Target, the LysM peptidoglycan-binding domain-containing protein from Acinetobacter: TLSQAVHNRTAKSSPKAVVAGKNTEKYTVKAGESLNAIASRAGISVRELAEMNALKANANLQRGQNIVIPKTVVEYKVKRGDTLIGLASKYGLETTLLAELNNLTPSTQLRIGDIIKVPNL

Starting minibinder: QDSFDFNSAKKMRQSLIRKLRRARAKIRRAKEGGNEGEVEEAQEELQELLIELIRLIKRIKKAQAKAQQ

All structures and outcomes here were computed, so every statement about binding is a prediction rather than a measurement.

## R24Y and L50Y

In the starting binder, R24 on helix 1 formed a salt bridge with target E100, and L50 on helix 2 lay against target E100 and L101. With tyrosine at both positions, the mutant ranked far worse. It could not be placed reliably on the target; lost charge, added bulk or both may have been responsible.

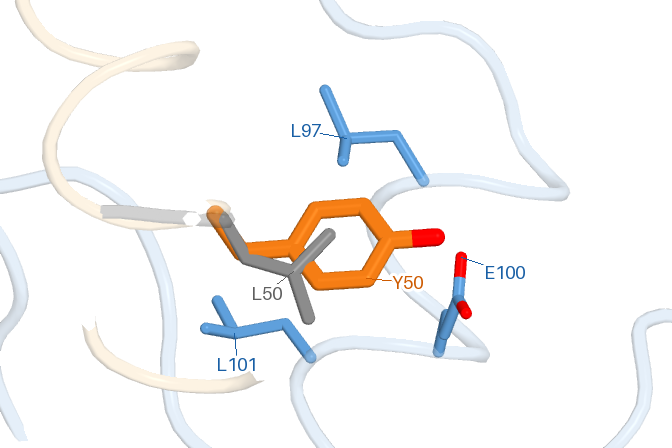
L50Y overlaid on the parent's pose, with the old side chain gray, the new one orange and target L97, E100 and L101 blue. Each close-up shows one of several predicted models, with close polar atoms joined by dashes; the text follows the consensus of the predictions, so the two can differ.

## R24M and K62E

R24M removed the charge facing E100, while K62E reversed that of a helix 2 residue grazing target G43. The predicted effect was strongly negative. No dependable pose emerged, so the missing salt bridge was only a suspect.

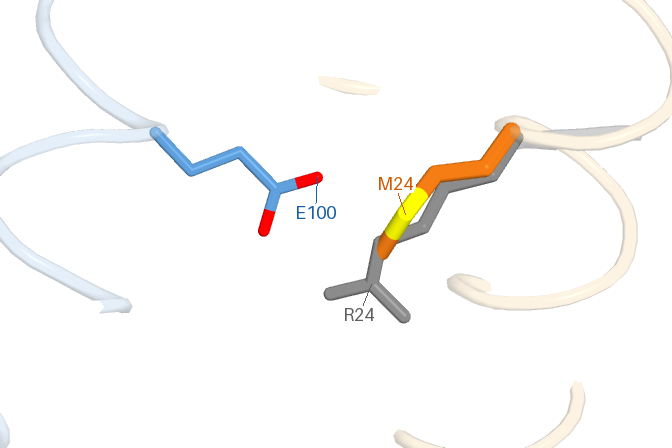
R24M overlaid on the parent's pose, beside target E100.

## Q1D and R24D

Aspartate replaced both the binder's terminal Q1, which had no lasting target contact, and E100's partner R24. This mutant came out far behind in the prediction. D24 put a negative charge near E100, and repulsion probably contributed as the pose shifted and binder I54 left target L93 and L97.

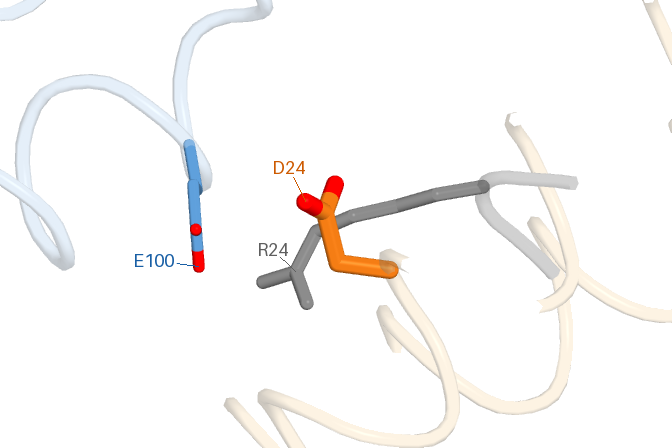
R24D with target E100.

## Q43F and K58P

On helix 2, Q43 brushed target N103, and K58 hydrogen-bonded to the backbone of target N120. Substituting both was predicted to be harmless, and the parent was kept. F43 rested against N103, whereas P58 made no lasting contact. The gain may have offset the loss, or neither mattered much.

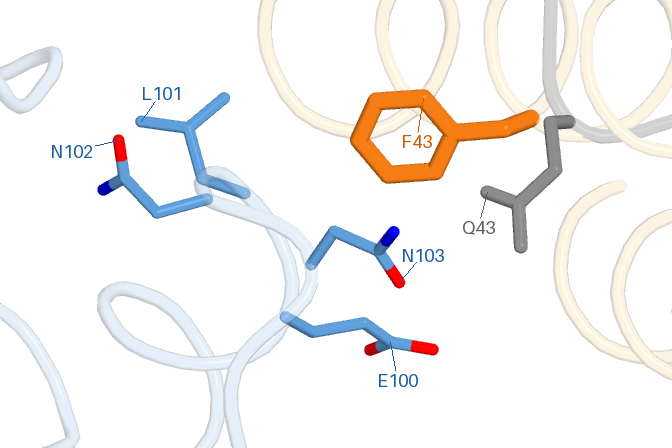
Q43F with target E100, L101, N102 and N103.

## Q47A and L50P

These helix 2 substitutions removed Q47, which hydrogen-bonded to the backbone of target L101, and its neighbor L50, which touched E100 and L101. The mutant was far less likely to bind, by the model. A47 lost hold of the target, although P50 reached L97, E100 and L101. The lost hydrogen bond and proline's tendency to disrupt a helix were both plausible causes.

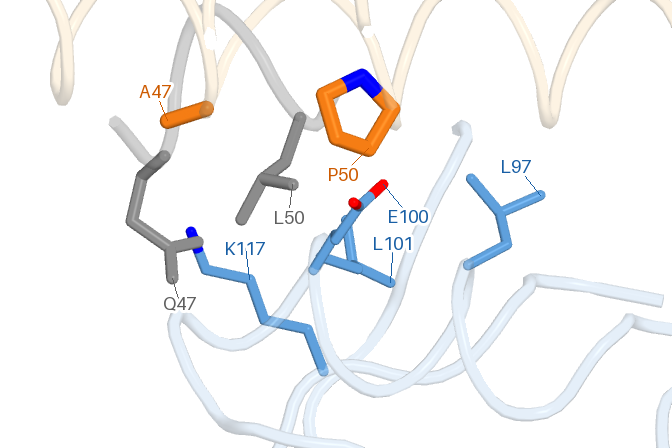
L50P and Q47A with target L97, E100, L101 and K117.

## L50K and R55H

L50K placed a charge where leucine had met E100 and L101. R55H changed a helix 2 residue that lay along target R41 and hydrogen-bonded to T72. The pair was predicted to be very harmful, and no trustworthy pose was found. Lysine may have suited the partly nonpolar patch poorly, and histidine may have been too short.

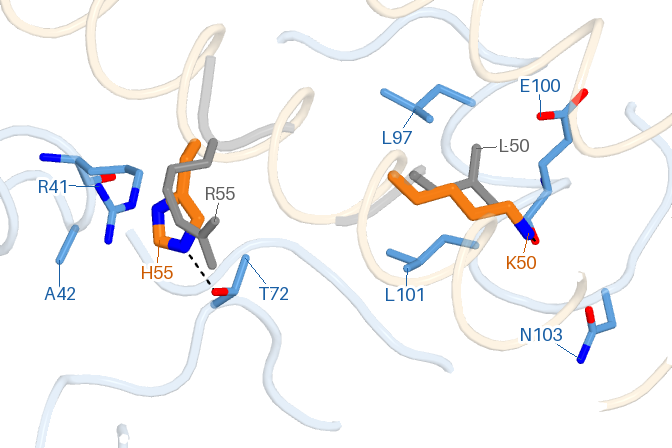
R55H and L50K with target R41, A42, T72, L97, E100, L101 and N103.

## Q1G and R24K

Q1G changed the free terminus, while R24K kept a positive charge opposite E100. The mutant ranked far worse. K24 still formed the salt bridge, but binder L46 lost E100, and I54 lost L93 and L97. Charge alone was apparently insufficient; arginine's reach and broad guanidinium group may have helped seat the helices.

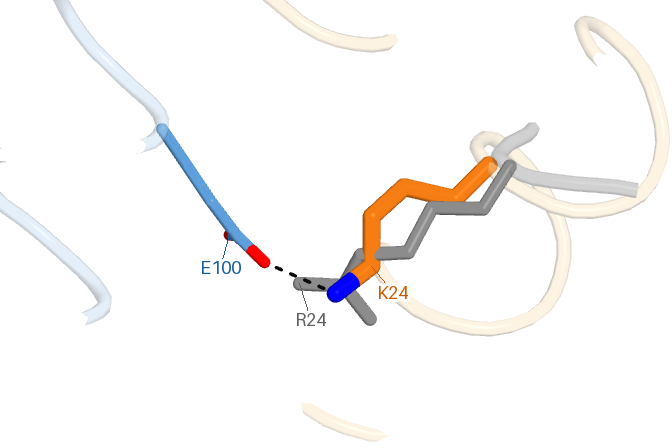
R24K with target E100.

## R24K and Q47M

Lysine again replaced E100's partner R24, now with methionine replacing Q47, the hydrogen-bond donor to L101. The predicted effect was sharply negative. The salt bridge survived, but the pose moved and M47 only skimmed L101. L46 and I54 lost the same contacts as before, implicating the shared R24K.

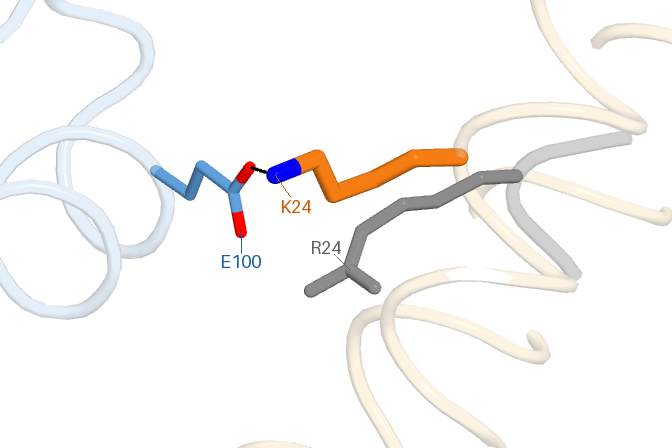
R24K beside target E100.

## Q47M and L50I

Here Q47M accompanied L50I, changing both the hydrogen bond to L101 and the leucine against E100 and L101. The mutant came out ahead in the prediction and became the parent. M47 settled against L101, and I50 spanned L97, E100 and L101, although I54 gave up L93 and L97. Better nonpolar coverage of the target's leucines was a likely reason, but neither substitution could be credited alone.

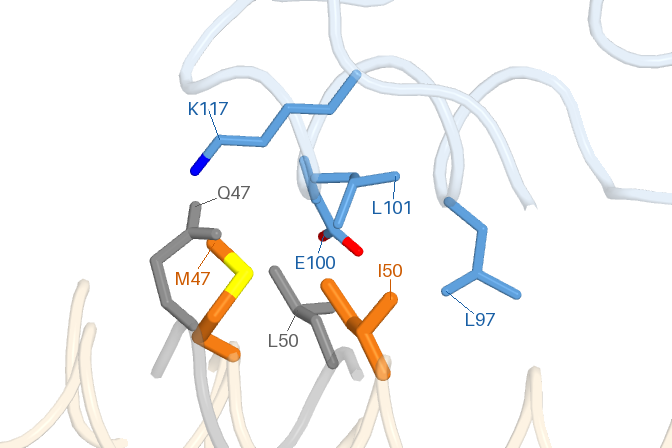
L50I and Q47M with target L97, E100, L101 and K117.

## I54L and R55K

In the new parent, I54 touched target T72 and P119, and R55 hydrogen-bonded to T72. The substitutions left the ranking essentially unchanged and were not kept. L54 added L93 and L101, while K55 touched T72 without the hydrogen bond, perhaps an even trade.

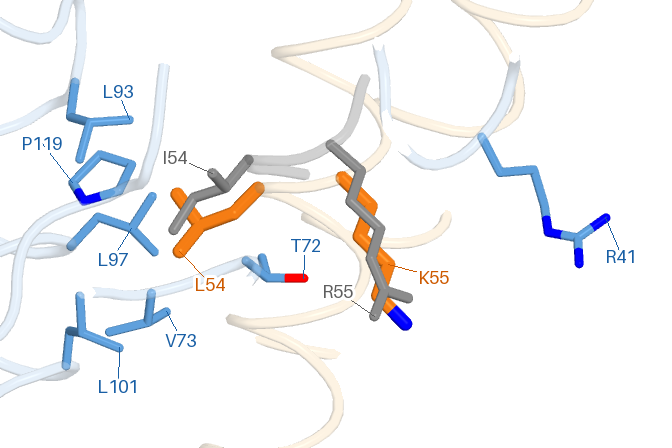
I54L and R55K with target R41, T72, V73, L93, L97, L101 and P119.

## L53I and K62E

On helix 2, L53 lay against target L97, and K62 now hydrogen-bonded to the backbone of target I44. The predicted effect of replacing them was neutral, so the parent stayed. I53 retained L97, and E62 lay against I44 and S45. This tolerance suggested that R24M had been the greater liability in the earlier pairing with K62E.

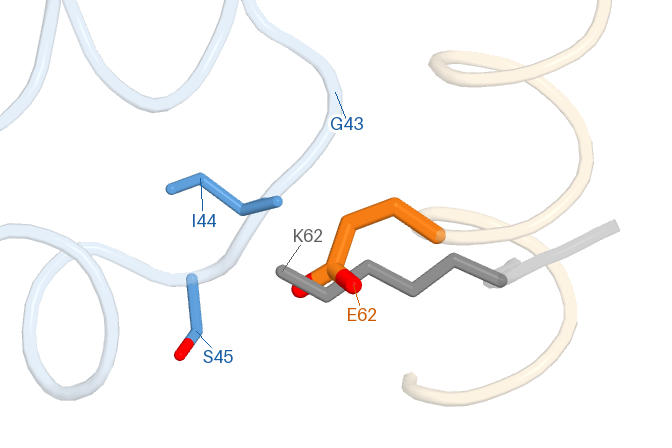
K62E with target G43, I44 and S45.

## R24L and R59V

R24L exchanged the salt bridge to E100 for a nonpolar side chain, and R59V shortened a helix 2 residue lightly touching target S40, R41 and G43. The mutant was less likely to bind, by the model. V59 remained peripheral. L24 met T96, L97 and E100, but I50 lost E100 and L101, suggesting that R24 had helped position helix 2.

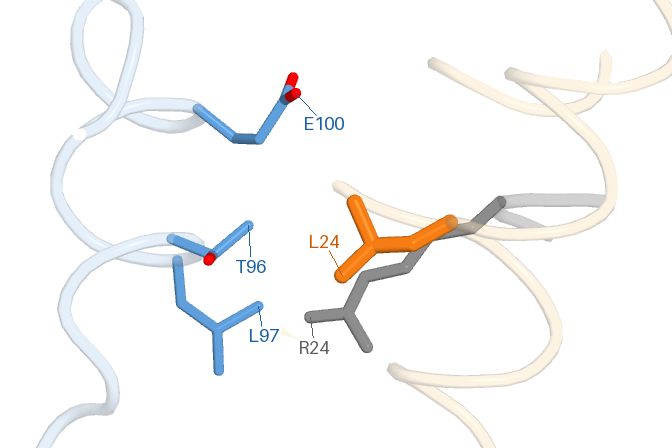
R24L with target T96, L97 and E100.

## I50T and L53M

The parent's I50 covered L97, E100 and L101, with L53 also on L97. Threonine and methionine in their places were predicted to be harmful. M53 kept L97, whereas T50 no longer reached E100. The smaller, more polar threonine probably filled this patch less well.

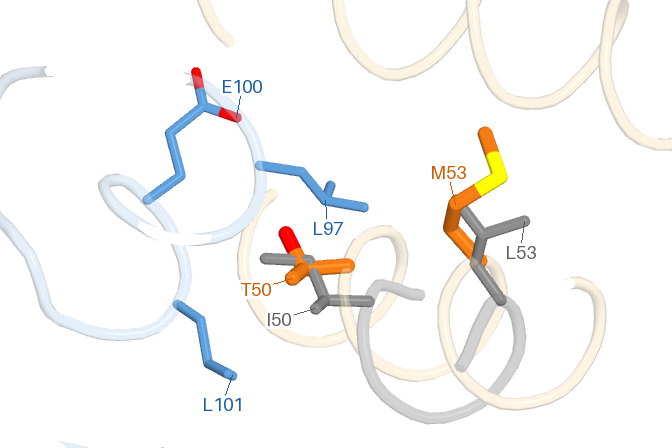
I50T and L53M with target L97, E100 and L101.

## I51L and K58R

I51, on helix 2, leaned on target T72. K58 hydrogen-bonded to the backbones of A42 and N120 and touched G43 and L121. The double mutant ranked better and became the parent. L51 kept T72, while R58 preserved those hydrogen bonds, added one to the K71 backbone and lay against P70 and L121. Arginine's extra donors plausibly suited this cluster of carbonyls, though I51L may have contributed.

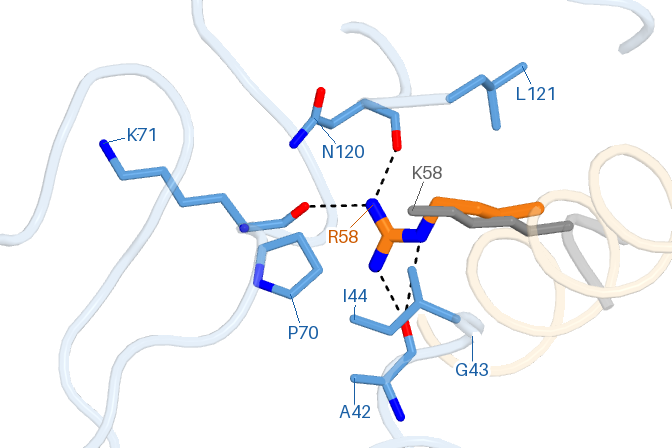
K58R with target A42, G43, I44, P70, K71, N120 and L121.

## R24K and L51A

R24K shortened the residue paired with E100, and L51A trimmed the one against T72. The mutant came out behind in the prediction. K24 hydrogen-bonded to T96 instead of bridging to E100, A51 scarcely reached T72, and I50 lost E100 and L101. Either substitution could have loosened the interface.

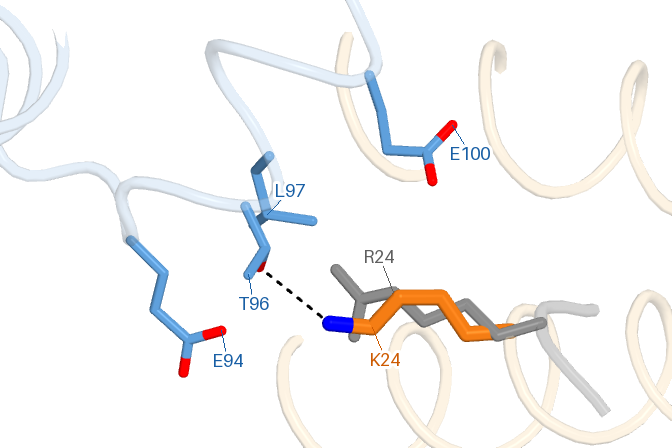
R24K with target E94, T96, L97 and E100.

## L20F and K62R

L20, on helix 1, grazed target L97, while K62 now touched I44 and formed a salt bridge with E48. Enlarging both made little predicted difference, and the parent was retained. F20 spread over T96, L97 and E100, and R62 kept the salt bridge. The contacts did not explain why the extra packing brought no gain.

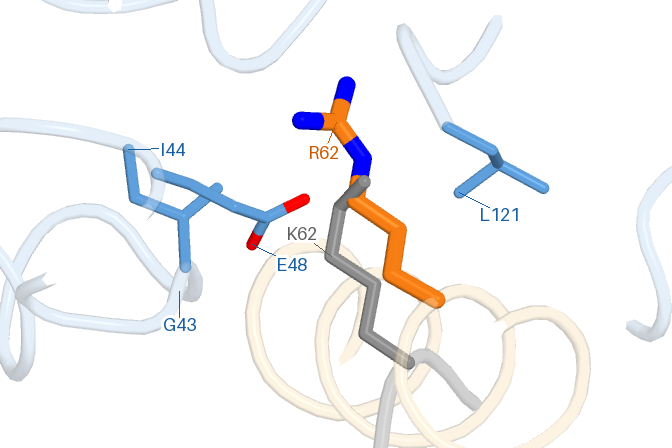
K62R with target G43, I44, E48 and L121.

## What the predictions favor

The best design carried Q47M, L50I, I51L and K58R, and ranked far better than the start, with a confidently predicted interface.

Final sequence: QDSFDFNSAKKMRQSLIRKLRRARAKIRRAKEGGNEGEVEEAQEELMELILELIRLIRRIKKAQAKAQQ

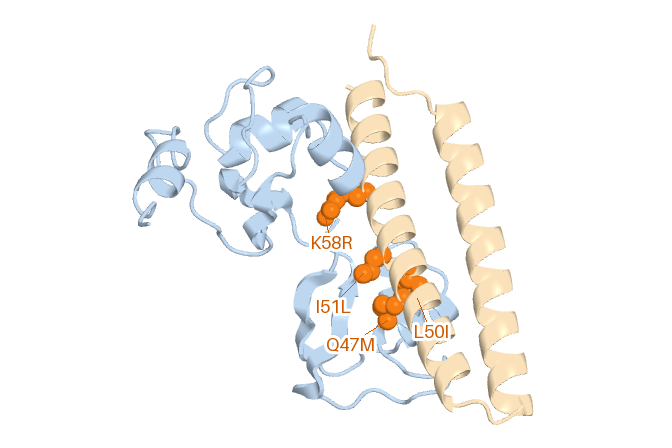
The final complex, with the target pale blue, the binder pale orange and the substituted side chains as orange spheres.

The predictions favored arginine at binder position 24, opposite target E100; every mutant that replaced it fell behind, even with lysine. Along helix 2, they favored aliphatic side chains: L46 against E100, M47 against L101, I50 across L97, E100 and L101, and L51 and I54 around T72, with I54 also reaching L101 and P119.

Farther along, the model favored long hydrogen-bond donors, with R55 engaging T72 and the R41 backbone, and R58 the backbones of A42, K71 and N120. R59 met G43 and K62 paired with E48, though position 62 appeared tolerant.

Although always tested alongside another substitution, the choices the predictions argued against were any replacement of R24, alanine at 47 or 51, and aromatic, charged, polar or helix-breaking residues at 50.